The target is a pyrin domain-containing protein from the frog Xenopus tropicalis. Its binding site is a largely helical surface with flanking loops, and the binder is a 64-residue minibinder that lays two helices against it.

Target sequence: MGKTTWDALVLTLGNLPPEKFIMFKGKLNNFNVPGINRVTRSELEGKSVIDVADLLIRRYTKAKGIQVTLMVLAEIGEREACEELREALKGVEDYNEPMETADSMR

Starting binder sequence: SLLELLKEFKEFFFEMKASYKERIKGASGEEKKELKEDMKFVFSEFEEMYNDLAEKAKKEAKKQ

Folding the sequences together gives this model.
């Protein structure tokens, strides 16, 4: 069970068959989110699961990166991977940051 | 924070719903049918994911 959003993405994408990961990159390359630069082919070519997970968070942030991943997985026919991502996110803790703790201390 | 994540998740959800509706409007035949089915599945998963995260936020709030 992953402890960060990145861990959940790596687990989910890493469990994809190699041909499906190639399809994931292809669908992601053609995925448009208003106000966010499209991920280009050059940014994806030759990239590992780890690199792509990092890119998803850097390009979209945690919240949007999760949702983009879900949409792309669904559109390449990987509904079980979508369920795996949702389950992995139950263990994620990298959004429980010190600001929430600081407010509790006051 | 989890609460901030939930807010961003909800806002993006409505943006993507609008995007899917536009794609469906511009599609025809089998493509349109497939987009409608994808939309139904994706937003069901979004709702489940949101509910899971919201339940976690409630548990964390009770610990405070």
């Amino acid at each position: 069970m992953g402890k960060t959003t990145w861990d959940a993405l790596v687990l989910t994408l890493g469990n994809l068959p190699p041909e499906k990961f190639i399809m994931f990159k292809g669908k992601l390359n053609n995925f448009n989110v208003p106000g966010i630069n499209r991920v280009t082919r050059s940014e994806l070519e030759g990239k590992s699961v780890i690199d792509v997970a990092d890119l998803l968070i850097r390009r979209y942030t945690k919240a949007k990166g999760i949702q983009v991943t879900l949409m792309v997985l669904a559109e390449i026919g990987e509904r079980e991977a979508c369920e795996e991502l949702r389950e992995a996110l139950k263990g994620v803790e990298d959004y429980n940051e010190p600001m929430e703790t600081a407010d509790s201390m006051r | 924070s989890l609460l901030e994540l939930l807010k961003e998740f909800k806002e993006f959800f409505f943006e993507m719903k609008a995007s899917y509706k536009e794609r469906i409007k511009g599609a025809s035949g089998e493509e349109k049918k497939e987009l409608k089915e994808d939309m139904k599945f994706v937003f069901s998963e979004f709702e489940e994911m949101y509910n899971d995260l919201a339940e976690k936020a409630k548990k964390e709030a009770k610990k405070q």

All structures and binding effects here are computational predictions, with no experimental measurement behind them. Each mutant is compared with the parent sequence, meaning the best design so far. Changes are always in the binder.

What happens when E4F and F12L are made together in the first helix?

Result: The mutant is far inferior by the score. In the parent sequence, E4 has no stable contact, while F12 rests against target V33, K64, Q67, V68 and M71. The mutant cannot be placed reliably on the target, so its contacts offer no explanation.

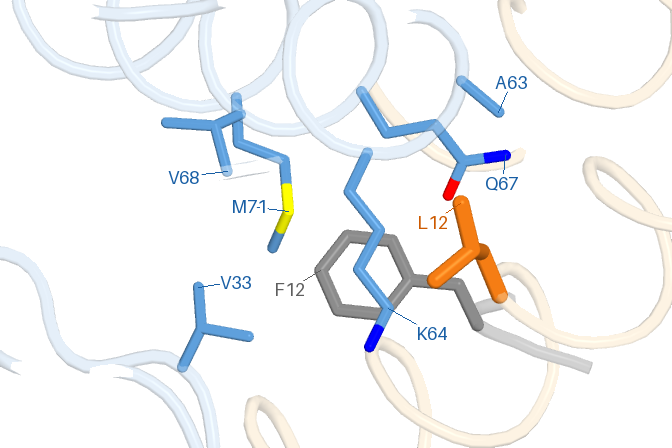
F12L is shown with target V33, K64, Q67, V68 and M71, with the old side chain gray, the new one orange and target residues blue. The close-ups each come from a single predicted structure, whose polar contacts are dashed; the text follows the consensus of the predictions, so the two can differ.

How does the binder respond to Y20N with E60N?

Result: Computed binding is essentially unchanged, and the parent sequence stays. Y20 lies against target M71 and hydrogen-bonds to E75, whereas the shorter N20 only grazes M71. N60 loses the hydrogen bond to target N96. These contacts appear dispensable here.

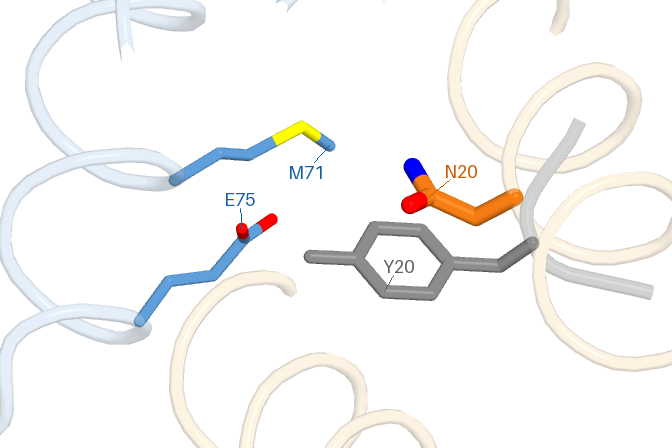
Y20N is shown with target M71 and E75.

What do L5F and E60R do as a pair?

Result: Computed binding goes up sharply, and this mutant becomes the parent sequence. L5 touches target A63 and Y95, and the larger F5 ring adds K62 and I66. In the second helix, R60 trades a hydrogen bond to target N96 for a salt bridge with E93. Fuller packing and charge pairing could both contribute.

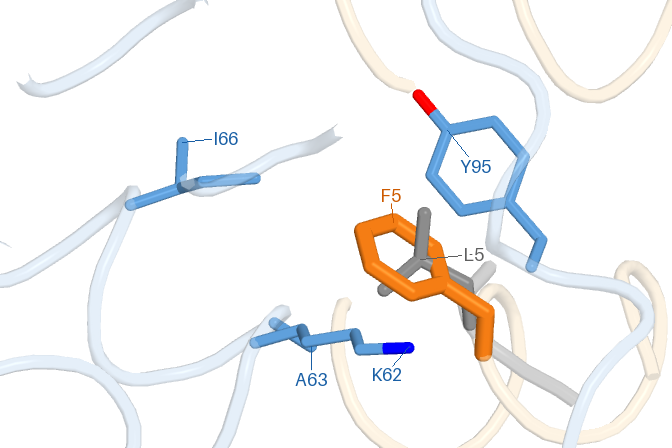
L5F is shown with target K62, A63, I66 and Y95.

What is the effect of F9Y together with R23K?

Result: By the score, the pair is far inferior, and it is dropped. Y9 keeps the contacts of F9 with target A63 and Q67, and K23 keeps the salt bridge to E75. Binder Y20 loses its hydrogen bond to E75, but the contacts do not clearly account for so large a fall.

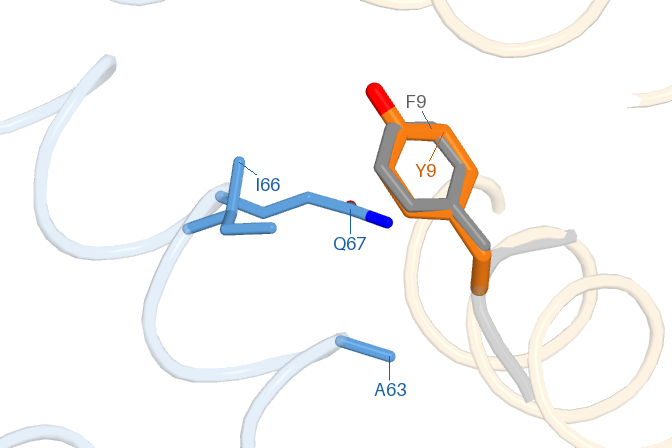
F9Y is shown with target A63, I66 and Q67.

What does E45M do in the second helix?

Result: This mutant is far superior by the score and becomes the parent sequence. E45 forms a salt bridge with target R86 but sits close to the like-charged E83. M45 nestles among L70, C82, E83 and R86. Removing repulsion and adding nonpolar contact probably outweigh the lost salt bridge.

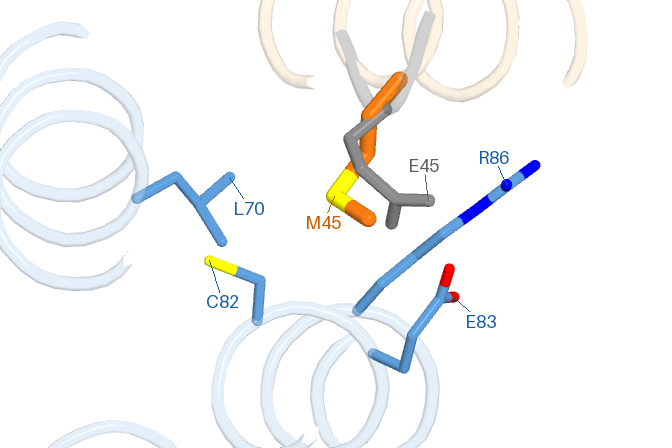
E45M is shown with target L70, C82, E83 and R86.

How does the combination of F9W and S19Y fare?

Result: The score shows no real difference, so neither change is kept. W9 retains the contacts with target A63 and Q67 and adds I66. Unlike S19, Y19 reaches the target loop at F31 and N32, although binder M16 loses contact with F31.

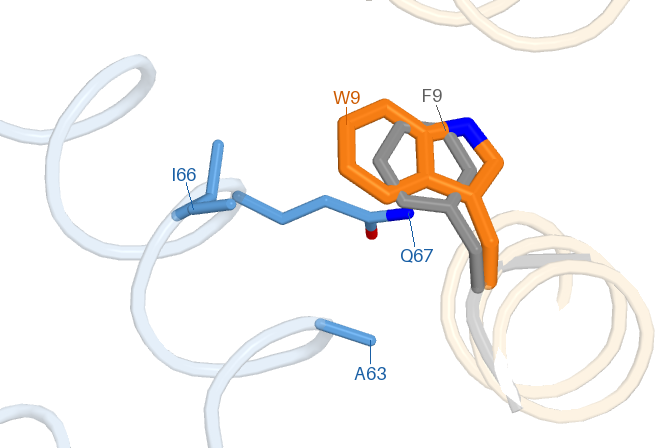
F9W is shown with target A63, I66 and Q67.

What follows from M16L with E48I?

Result: Computed binding goes down, and the parent sequence stays. M16 touches target F31, V33 and M71, while the branched L16 exchanges V33 for Q67. I48 cannot reproduce the salt bridge from E48 to target R86, and binder D52 loses its own as well. Weaker pairing with R86 may explain part of the decline.

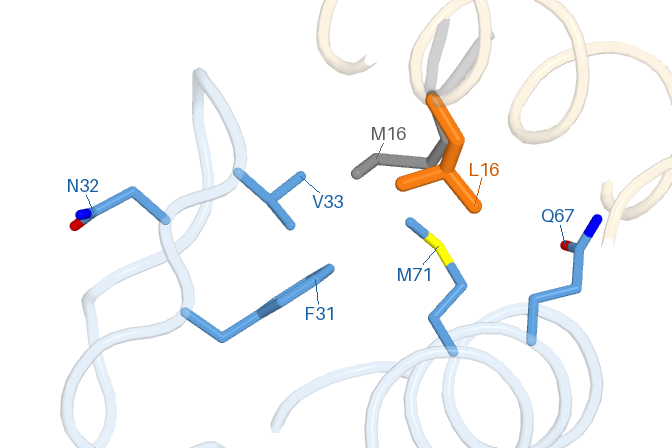
M16L is shown with target F31, V33, Q67 and M71.

What happens with L2M and M16D?

Result: A steep drop in computed binding rules this pair out. M2 still touches target Y95 but lacks the backbone hydrogen bond of L2. D16 gains a salt bridge with target K64 while losing F31 and V33. A carboxylate probably suits this nonpolar patch poorly, though the two changes are not separated.

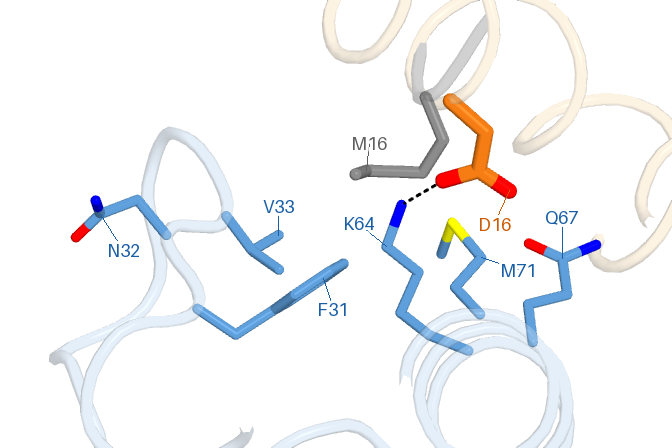
M16D is shown with target F31, V33, K64 and M71.

How does D38W affect the interface?

Result: The mutant is inferior by the score and is set aside. D38 touches target E75 and forms a salt bridge with R79. W38 instead lies against M71 and A74 and hydrogen-bonds to the M71 backbone, while binder Y20 loses M71. The bulky ring seems not to repay the lost charge pair.

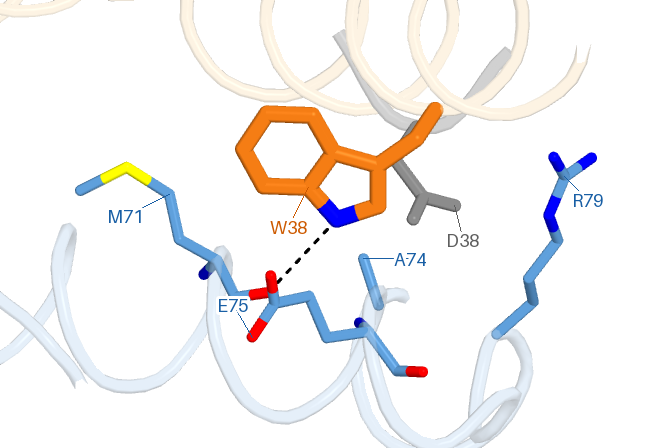
D38W is shown with target M71, A74, E75 and R79.

What does S19Y do alone?

Result: Computed binding stays about level, and the change is not kept. Where serine has no lasting contact, Y19 touches target F31 and N32 and hydrogen-bonds to the N32 backbone. Binder M16 again loses F31, so one contact may simply replace another.

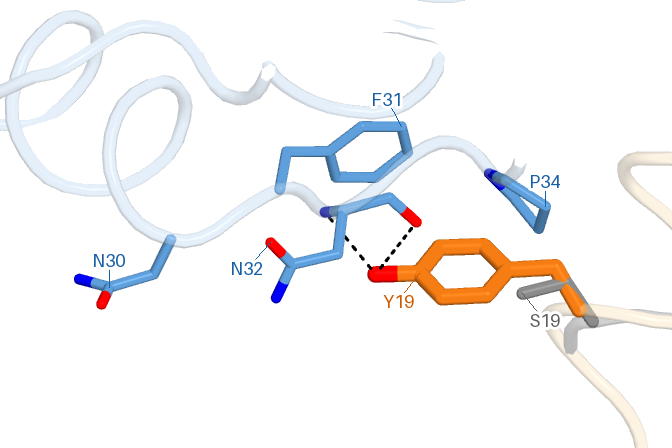
S19Y is shown with target N30, F31, N32 and P34.

What does F12L do alone?

Result: Computed binding goes down sharply, and F12 stays. Leucine retains target K64 and Q67 but no longer reaches V33 or V68. The broad ring is probably needed to span these valines, and its loss may also explain the outcome with E4F.

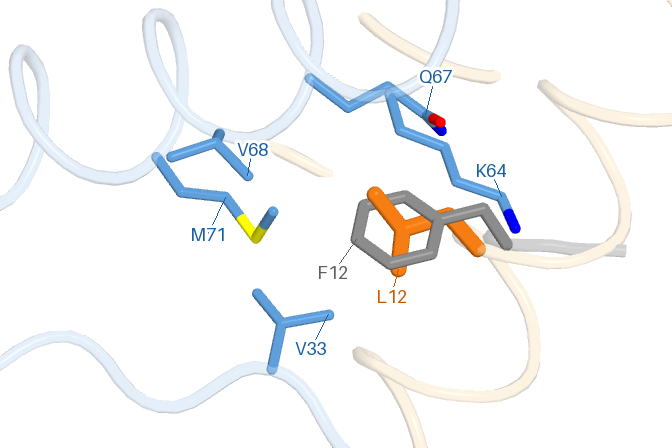
F12L is shown with target V33, K64, Q67 and V68.

How does L53Y compare with the parent sequence?

Result: The two are about equal by the score, and L53 stays. Both side chains rest on target Y95, and binder K56 gains a hydrogen bond to it in the mutant. Leucine apparently supplies enough packing here.

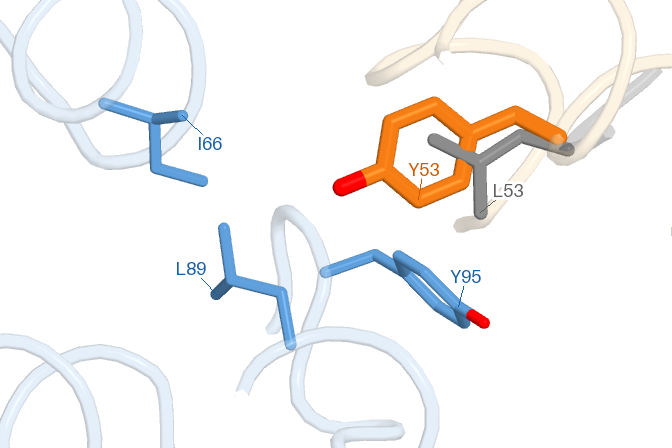
L53Y is shown with target I66, L89 and Y95.

What is the effect of D52V?

Result: Computed binding goes down, so the change is dropped. D52 forms a salt bridge with target R86, whereas V52 makes no consistent contact. This single change suggests that the charge pair is useful.

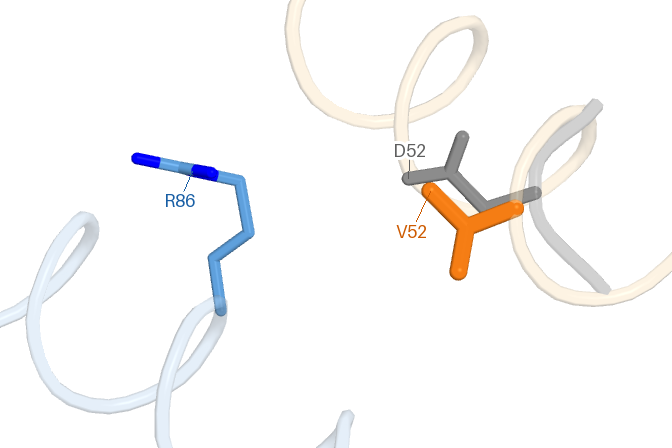
D52V is shown with target R86.

What happens when S1F accompanies F5Y?

Result: The score rates this mutant inferior, and it is not kept. S1 only brushes the target, while F1 lies against Y95, N96 and E97. Y5 gains target N96 but loses I66. The hydroxyl may draw the ring away from nonpolar packing, although F1 could also be responsible.

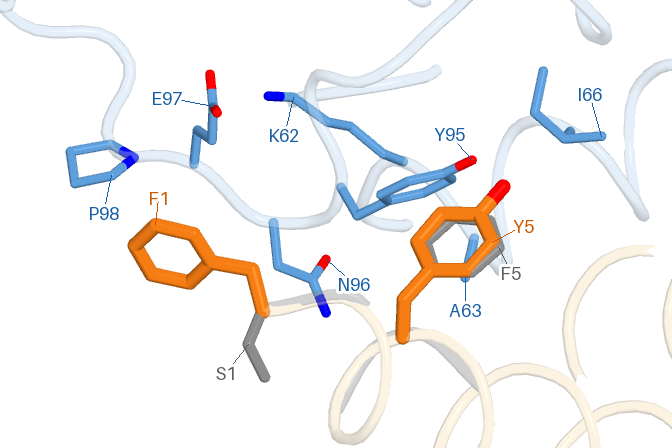
F5Y and S1F are shown with target K62, A63, I66, Y95, N96 and E97.

How do S1G and R23K fare together?

Result: Computed binding goes down by a wide margin, and the parent sequence stays. G1 gains a backbone hydrogen bond with target Y95, and K23 preserves the salt bridge to E75. Binder D38 loses contact with E75, but little else explains the fall. Both mutants containing R23K do badly, which casts suspicion on it without isolating it.

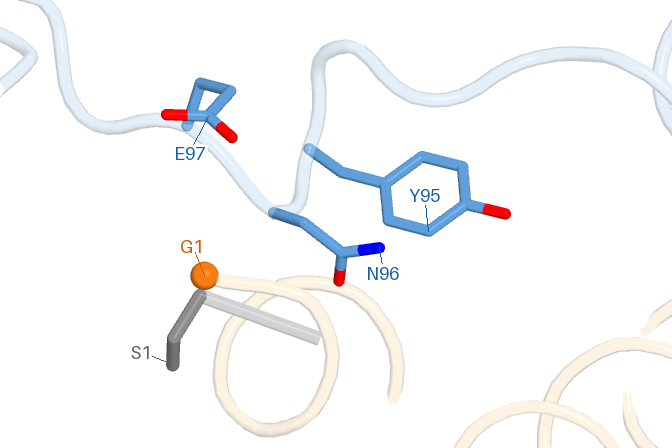
S1G is shown with target Y95, N96 and E97.

What comes of Y20F with M45K?

Result: The pair is far inferior by the score and is discarded. F20 loses target M71 and the hydrogen bond to E75. K45 pairs with target E83, but loses C82 and sits near the like-charged R86. Since Y20N was tolerated earlier, M45K is the likelier cause: either charge at position 45 meets a repelling neighbor.

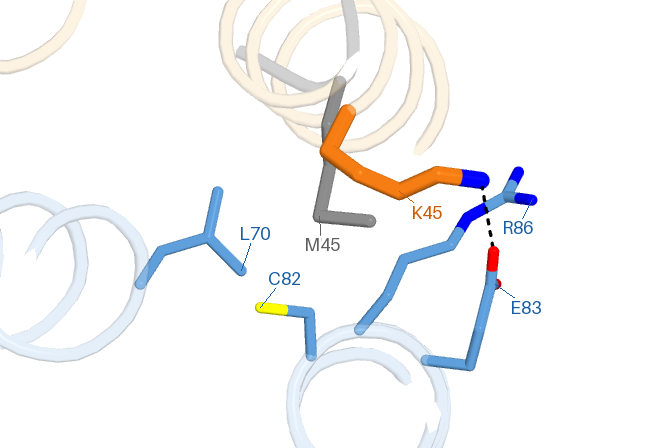
M45K is shown with target L70, C82, E83 and R86.

What do F5L and F41Q do together?

Result: Computed binding goes down heavily, and neither change is kept. In the parent sequence, F5 contacts target K62, A63, I66 and Y95, and F41 contacts A74, R79 and C82. No dependable bound arrangement emerges for the mutant. Removing a ring from each helix plausibly costs too much packing, but their shares are unknown.

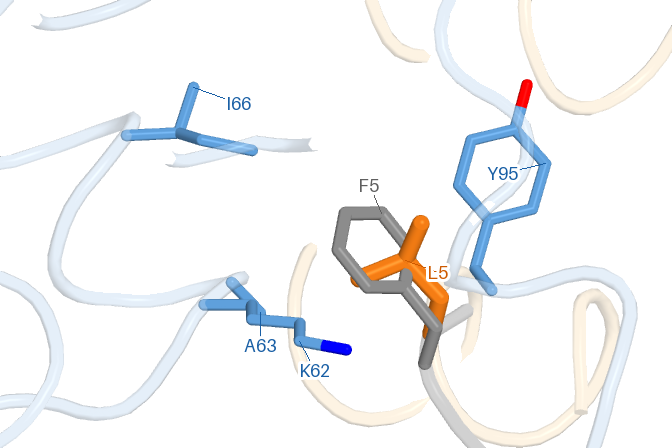
F5L is shown with target K62, A63, I66 and Y95.

The best design overall carries L5F, E45M and E60R. It is far superior to the start by the score, and its interface is predicted with confidence. In this model, R60 touches target N96 and hydrogen-bonds to the E97 backbone, rather than pairing with E93.

Final binder sequence: SLLEFLKEFKEFFFEMKASYKERIKGASGEEKKELKEDMKFVFSMFEEMYNDLAEKAKKRAKKQ

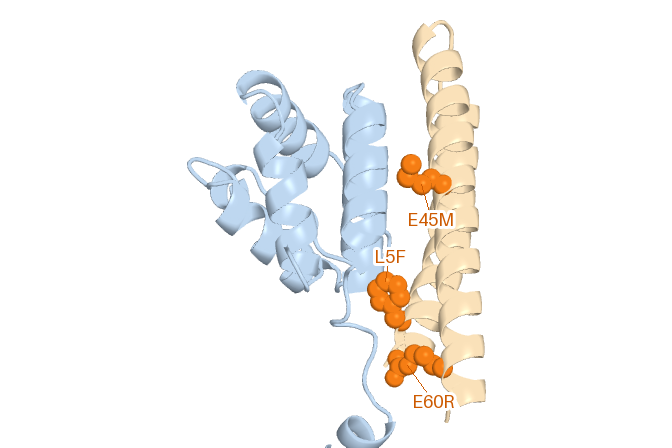
The final complex shows the target in pale blue and the binder in pale orange, with side chains that differ from the start as orange spheres.

For this target, the predictions favor a nonpolar center bordered by matched charges. The clearest preferences are phenylalanine at binder position 12, spanning target V33 and V68, and uncharged methionine at 45, against target L70 and C82 between E83 and R86. Mutants with paired changes also support F5 near target I66 and Y95, M16 near F31 and V33, and F41 near A74 and C82.

Around that center, the predictions favor acidic side chains at binder positions 38 and 52, facing target R79 and R86. With less certainty, they support E48 toward target R86 and R23 toward E75. They argue against shrinking F12, placing charge at 45 or probably 16, and exchanging those salt bridges for nonpolar groups. Larger rings at binder positions 9, 19 and 53 bring no clear computed gain.